# Side-chain variation in a minibinder directed at KhpA

A protein surface built from helices poses a mixed chemical problem: a partner must cover exposed nonpolar side chains without stripping water from neighbouring polar groups that it cannot satisfy. The site examined here, on the bacterial RNA-binding protein KhpA, sets leucine, isoleucine and valine beside serine, tyrosine, asparagine and charged residues. Variants of a 71-residue helical minibinder were ranked against it. Every structure and every effect on binding was computed rather than measured.

Target sequence: MKELVEYIAQSLVDHPDQVRVTEEISDDQIKFRLSVAPEDLGKVIGVGGQVIHSIRNVVQAGGLKENKRVQIEAVKGGSDLVSN

Starting binder sequence: NGEFVALLKEIKEDPDVRPLGELLEELFEDIIGDGEVDGDPEDEVERASAAFLRGAQFLYAVIHAAKARNQ

The predicted pose of the binder on its target:
């Protein structure tokens, strides 16, 4: 699932080398955090959130096999790095 | 589901997005599962399959459009 999120984001952005995906797995949830260059954030979210919602819909299918809810969050690269 | 099989075939034939097709195919096998159904999973499996198909179709279209802009 993580590789799929990475591939989709890298295909859509101008700075694919700054795409980072982390996953946090708990008993009932899998959370993906998709970090992209700040200028690329709109590209992975899409108009009305259509892109990121479609990504979540695709990866949610894998979460059902593991009985976990899937969440996905897009963040600007550097904002997490500078926030201590 | 013939629509999804046709979509995967189209994606896999495009060398620029073939990894998308491979990743989607792997996840699709998890949805339909050869391990299927002892219980009553059809409602959730059917909803997940429909959402998966719609999401995959949209993502393919946006990725294809993004690559066309680089031409």

Each design was made from, and compared with, the best design so far. Mutations always refer to the binder.

## Design 1: D40V + I63V

Binder Asp40, in a loop, had no steady target contact, while Ile63 in helix 3 lay against target Ile8, Ser11 and Leu12. Changing both to valine was predicted to be advantageous, and the pair was carried forward. Val63 kept only Ser11, but Val40 reached target Leu64 and binder Val37 met target Lys65. The new nonpolar contact at the loop may have outweighed the loss in helix 3.

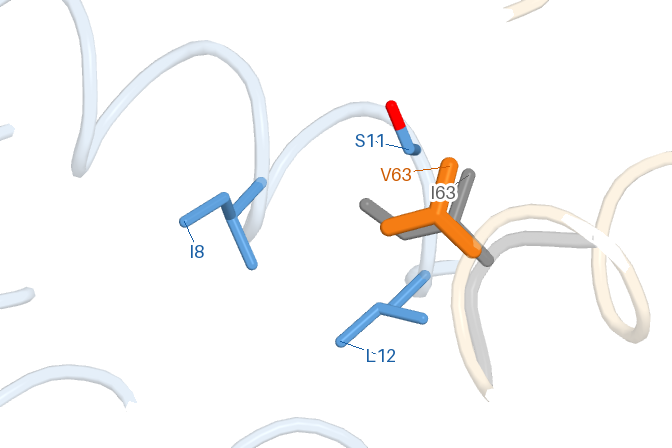
I63V beside target Ile8, Ser11 and Leu12, with the old side chain gray, the new one orange and target residues blue. Only one of the repeated predictions is pictured each time, with dashes for its possible hydrogen bonds; the discussion ignores those that don't recur across predictions.

## Design 2: L23M + A51G

Leu23 in binder helix 2 rested on target Glu3, Leu4 and Tyr7, and Ala51 in helix 3 on target Asn57. The mutations were predicted to be tolerated but were not retained. Met23 kept the same partners, as suits a flexible nonpolar substitute, while Gly51 only grazed Asn57.

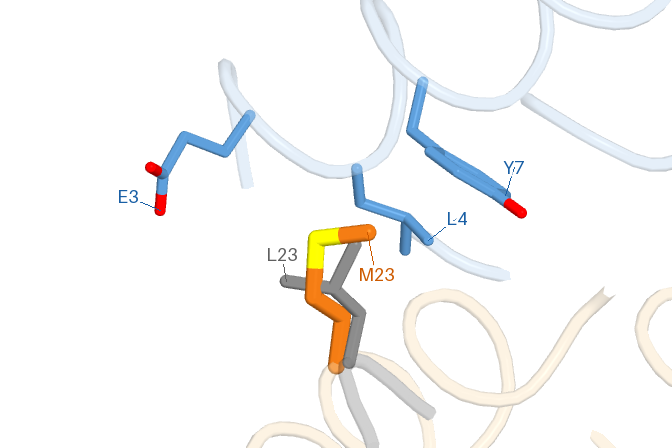
L23M with target Glu3, Leu4 and Tyr7.

## Design 3: D16L + G33D

Binder Asp16, in a loop, brushed target Tyr7, and Gly33 in helix 2 had no lasting contact. This design was predicted to bind more tightly and became the best so far. Neither new residue engaged the target any further, so the contacts do not explain the gain.

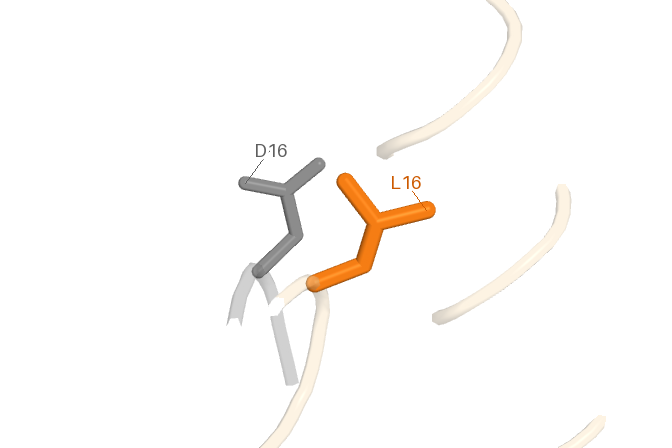
D16L, with no target residue near enough to be drawn.

## Design 4: V40D + K67Y

Binder Val40 covered target Leu64, and Lys67 in helix 3 touched target Ser11. Weaker binding was predicted, and both mutations were discarded. Tyr67 formed a hydrogen bond to Ser11, but Asp40 lost Leu64. A carboxylate is a poor partner for leucine, which makes the reversion a plausible cause, although the tyrosine may also have contributed.

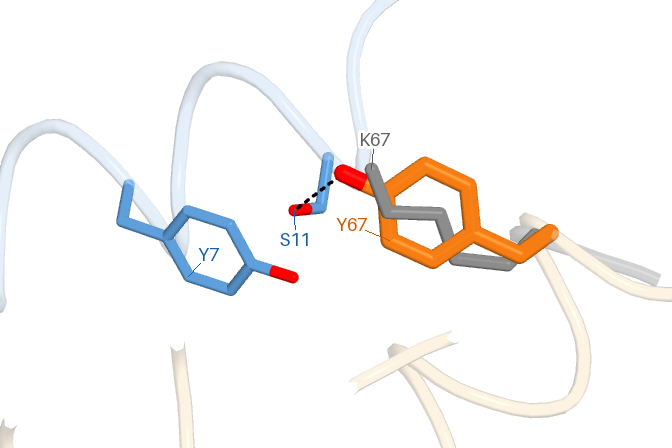
K67Y with target Tyr7 and Ser11.

## Design 5: V17F

The binder's loop residue Val17 made only glancing contact with target Tyr7. Phenylalanine here was predicted to be damaging, so valine stayed. The ring engaged Tyr7 no better. The backbone of binder Leu16 gained a hydrogen bond to that tyrosine, but binder Phe58 lost target Ser54, suggesting that the added bulk shifted how the binder sat.

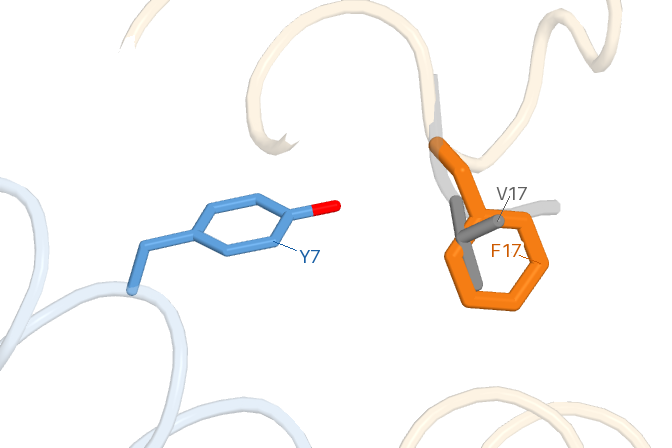
V17F next to target Tyr7.

## Design 6: V17I + V40I

Two binder valines were each enlarged by a carbon: Val17, at the fringe of target Tyr7, and Val40, against target Leu64. The variant was predicted to bind more weakly and was set aside. Both isoleucines kept those contacts, but binder Ala48 lost Leu64. Crowding at either position could account for the result.

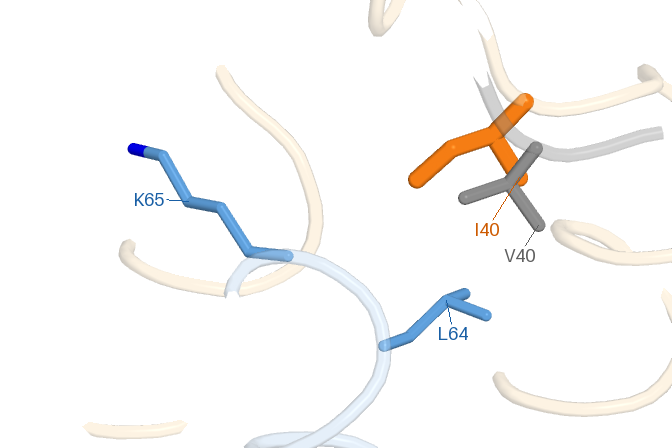
V40I with target Leu64 and Lys65.

## Design 7: L23H + K67R

Binder Leu23 spanned target Glu3, Leu4 and Tyr7, while binder Lys67 met target Ser11. Predicted binding was essentially unchanged, and the best design so far stood. His23 gave up Tyr7, whereas Arg67 lay against that residue and hydrogen-bonded to it while keeping Ser11. The loss and gain may have offset each other.

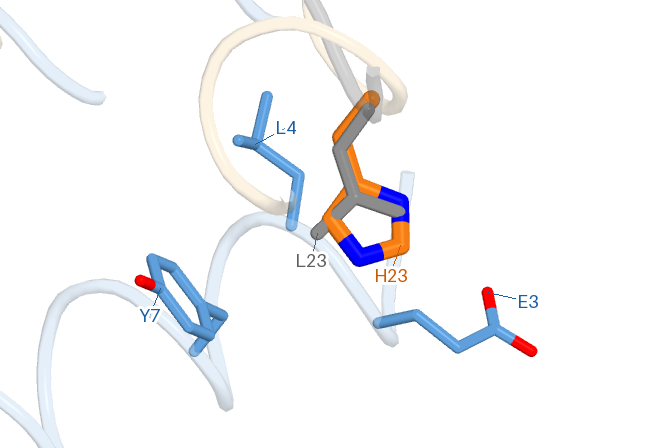
L23H with target Glu3, Leu4 and Tyr7.

## Design 8: L20F + L24A

In binder helix 2, Leu20 contacted target Tyr7 and Ile8, and Leu24 bridged target Leu4 and Val58. The pair was predicted to be damaging and was dropped. Phe20 added Leu4, but Ala24 scarcely reached Leu4 and lost Val58, and binder Phe58 left target Ser54. A larger ring one turn away apparently could not replace the bridging leucine.

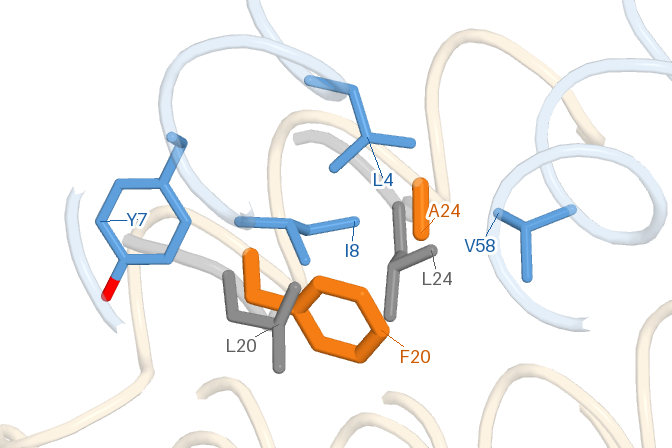
L20F + L24A with target Leu4, Tyr7, Ile8 and Val58.

## Design 9: L27V + D34A

Further along binder helix 2, Leu27 touched target Met1, and Asp34 had no stable partner on the target. The prediction was for tighter binding, and both mutations were kept. Val27 only skimmed the surface, while Ala34 settled against target Leu64 and Lys65. Binder Asp33 also reached Lys65, and binder Asp38 formed a salt bridge with it. The smaller side chains may have let this end of the helix approach more closely.

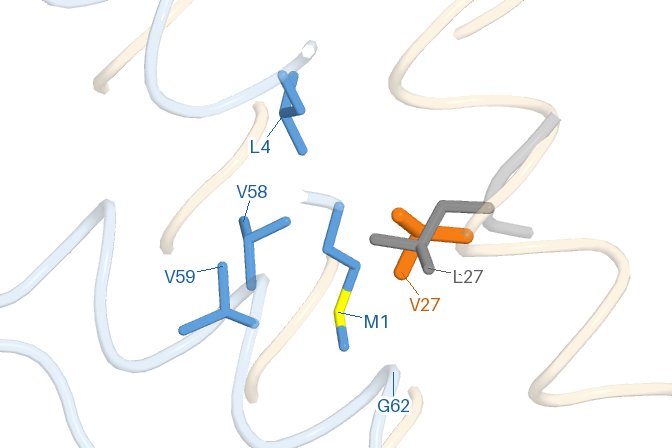
L27V with target Met1, Leu4, Val58, Val59 and Gly62.

## Design 10: V27R + V63H

Binder Val27 lightly touched target Met1, Leu4, Val58 and Gly62, and binder Val63 contacted target Ser11. This combination was predicted to be severely damaging and was rejected. Arg27 lay along Met1 and Leu4, while His63 contacted target Tyr7, Ile8, Ser11 and Leu12 and hydrogen-bonded to the Ile8 backbone. Binder Asp38 lost its salt bridge. Burying polar groups among largely nonpolar residues probably cost more than the new contacts returned.

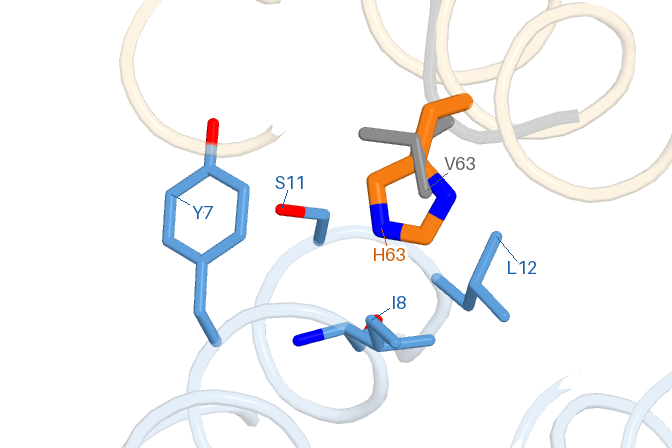
V63H with target Tyr7, Ile8, Ser11 and Leu12.

## Design 11: F4I

Phe4, in binder helix 1, made no persistent contact with the target. Isoleucine was predicted to be advantageous and was carried forward. Ile4 also stayed off the interface, although binder Asp33 gained a salt bridge to target Lys65. An indirect effect through the binder's own packing is possible, but no direct contact explains the result.

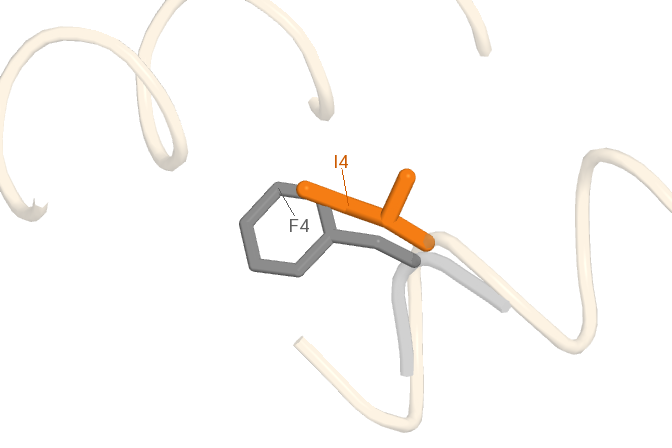
F4I, with no target residue close enough to appear.

## Design 12: A48W + K67Y

In binder helix 3, Ala48 sat against target Ala61 and Lys67 against target Ser11. The design was predicted to bind far more weakly and was not kept. Trp48 spread over target Gln60, Ala61 and Leu64, Tyr67 again hydrogen-bonded to Ser11, and binder Ala66 lost target Leu12. The indole may have wedged apart closely spaced helices, although its effect was not separated from that of the tyrosine.

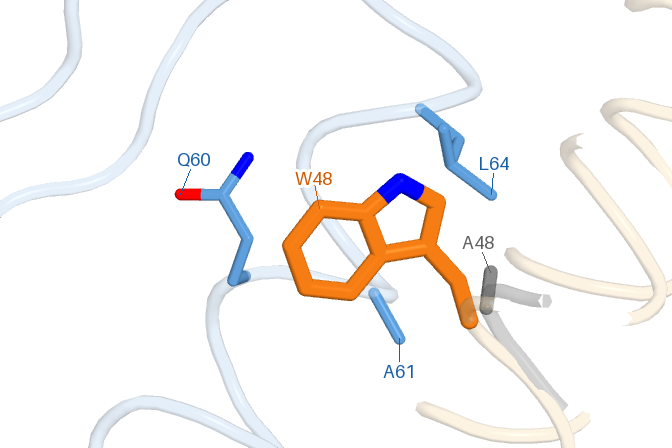
A48W with target Gln60, Ala61 and Leu64.

## Design 13: G55R + F58N

Binder Gly55 lay just within reach of target Ser54, Asn57 and Val58, and binder Phe58 covered target Gln50, Val51 and Ser54. A large loss of affinity was predicted, and neither mutation was retained. Arg55 pressed against the residues that glycine had skirted, while Asn58 hydrogen-bonded to Gln50 and Ser54 but lost Val51. A bulky charge in a tight space, reduced nonpolar cover, or both could be responsible.

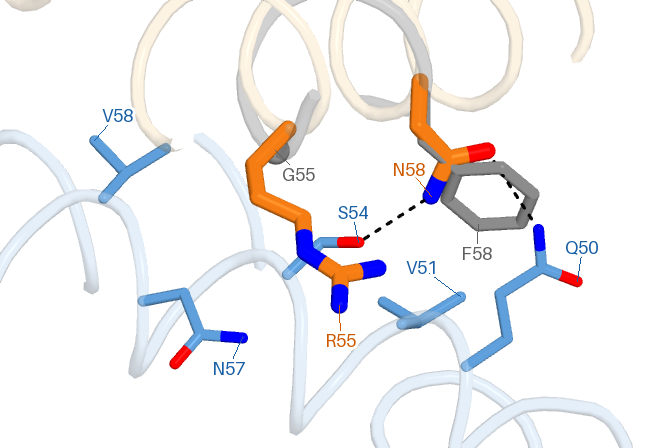
G55R + F58N with target Gln50, Val51, Ser54, Asn57 and Val58.

## Design 14: V17Y + F52W

Binder Val17 grazed target Tyr7, and Phe52 in helix 3 rested on target Val58. Enlarging both was predicted to be damaging, leaving the best design so far in place. Tyr17 remained peripheral, Trp52 made only faint contact with target Val58 and Ala61, and binder Leu24 also lost Val58. Poorer cover of that valine is one likely cause, and bulk at position 17 is another.

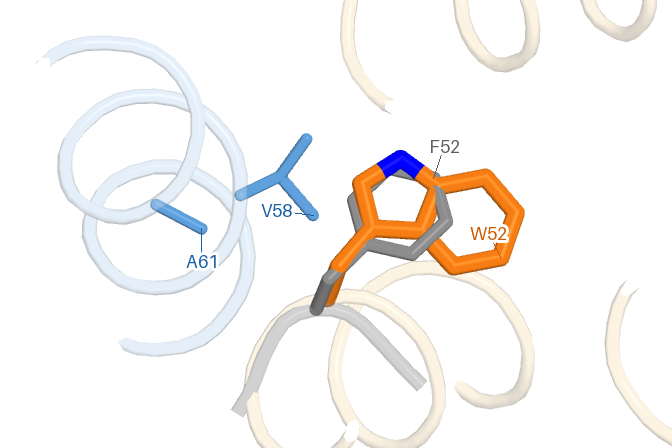
F52W with target Val58 and Ala61.

## Design 15: I31S

Ile31 in binder helix 2 leaned on target Ala61. With serine there, the binder was predicted to bind more weakly, so isoleucine was kept. Ser31 still touched Ala61 and hydrogen-bonded to its backbone, but binder Asp30 and Asp33 both lost target Lys65. The hydrogen bond apparently did not repay the loss of nonpolar bulk and of the lysine contacts.

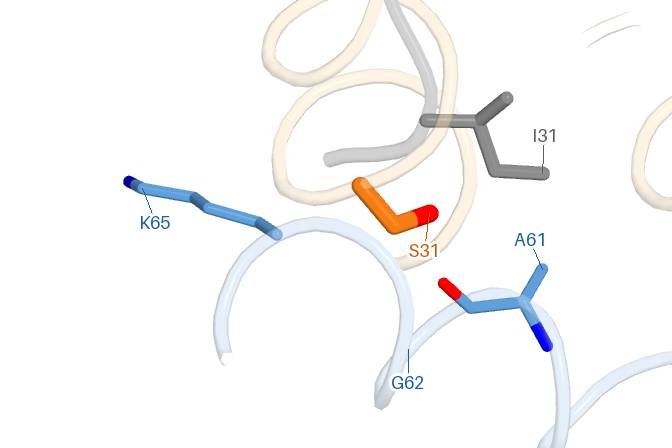
I31S with target Ala61, Gly62 and Lys65.

## Design 16: P19Y + A51Q

Binder Pro19 lay against target Tyr7, while binder Ala51 hardly reached target Asn57. The pair was predicted to be tolerated and was not adopted. Tyr19 kept Tyr7 and hydrogen-bonded to target Glu3, and Gln51 hydrogen-bonded to target Asn57 and Gln60. Such bonds may merely have replaced those made with water, and binder Asp33 also lost its salt bridge.

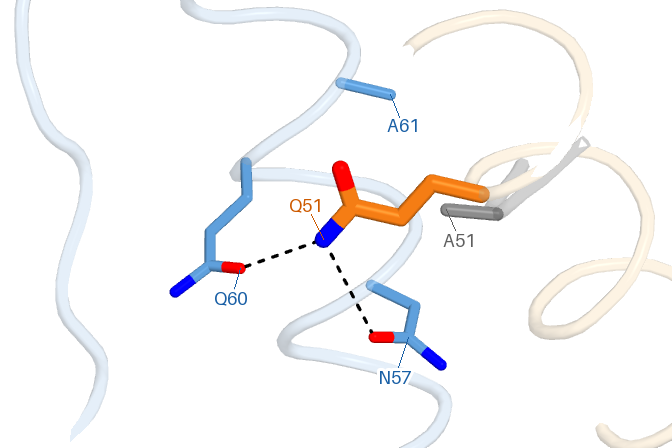
A51Q with target Asn57, Gln60 and Ala61.

## Design 17: A56S + F58H

Binder Ala56 had marginal contact with target Val58, and binder Phe58 lay across target Gln50, Val51 and Ser54. Little change in binding was predicted, and the mutations were left behind. Ser56 stayed marginal, while His58 kept the phenylalanine's partners and hydrogen-bonded to Ser54 and the Gln50 backbone. This partly polar patch seems to accept a polar ring without clearly rewarding it.

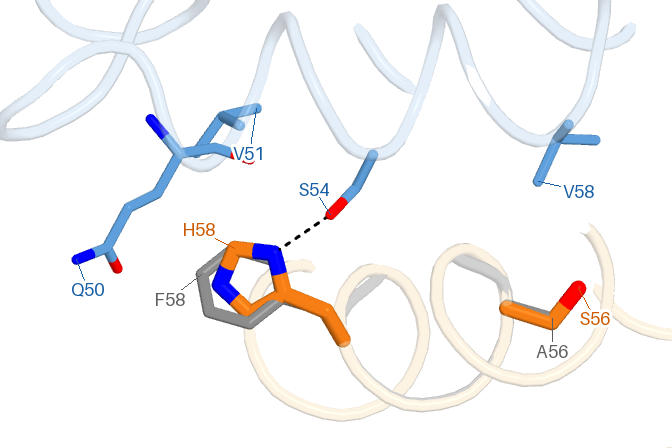
A56S + F58H with target Gln50, Val51, Ser54 and Val58.

## Design 18: F28Y + F58I

Phe28 in binder helix 2 had no steady target contact, whereas binder Phe58 covered target Gln50, Val51 and Ser54. Together the mutations were predicted to be advantageous, and both were kept. Tyr28 remained off the interface, and Ile58 retained Gln50 and Ser54. Binder Val62 took over Val51 and binder Ala48 regained target Leu64, although binder Asp30 and Asp33 left target Lys65. Helix 3 may have seated better with the smaller residue, but neither mutation was tested alone.

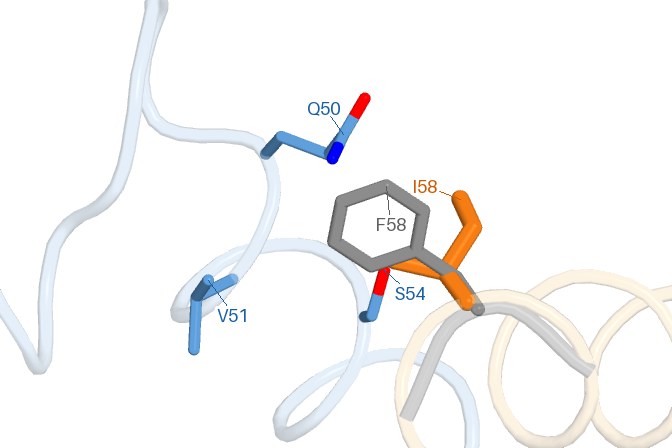
F58I with target Gln50, Val51 and Ser54.

## The best design and the preferences of the site

Design 18 was the best overall. It carried F4I + D16L + L27V + F28Y + G33D + D34A + D40V + F58I + I63V and was predicted to bind far more tightly than the starting binder, with a confidently modelled interface.

Final binder sequence: NGEIVALLKEIKEDPLVRPLGELLEEVYEDIIDAGEVDGVPEDEVERASAAFLRGAQILYAVVHAAKARNQ

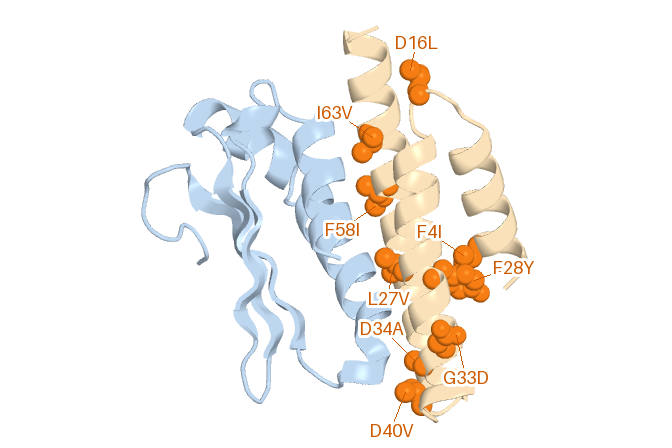
The final complex, with the target pale blue, the binder pale orange and the side chains that differ from the start shown as orange spheres.

The predictions favor a largely nonpolar face on binder helices 2 and 3. Binder Pro19, Leu20, Leu23 and Leu24 cover the region of target Leu4, Tyr7 and Ile8, while binder Leu24, Phe52 and Leu59 converge on target Val58. Binder Val62, Val63, Ala66 and Lys67 extend the interface over target Ser11 and Leu12. Around target Ala61, Leu64 and Lys65, the favored binder has a substantial nonpolar residue at 31, alanines at 34 and 48, valine at 40, and an aspartate near the lysine.

Compact aliphatic residues are favored at binder positions 27, 58 and 63, whereas 19, 23 and 51 appear more permissive. Most of these preferences rest on paired mutations and remain inferences. The predictions argue against enlarging binder Val17 or replacing Ile31 with a small polar residue. Less directly, they disfavor shortening Leu24, tryptophan at 48 or 52, tyrosine at 67, and large polar or charged groups at 27, 55 and 63. Overall, they favor nonpolar side chains sized to the available space over added hydrogen bonds.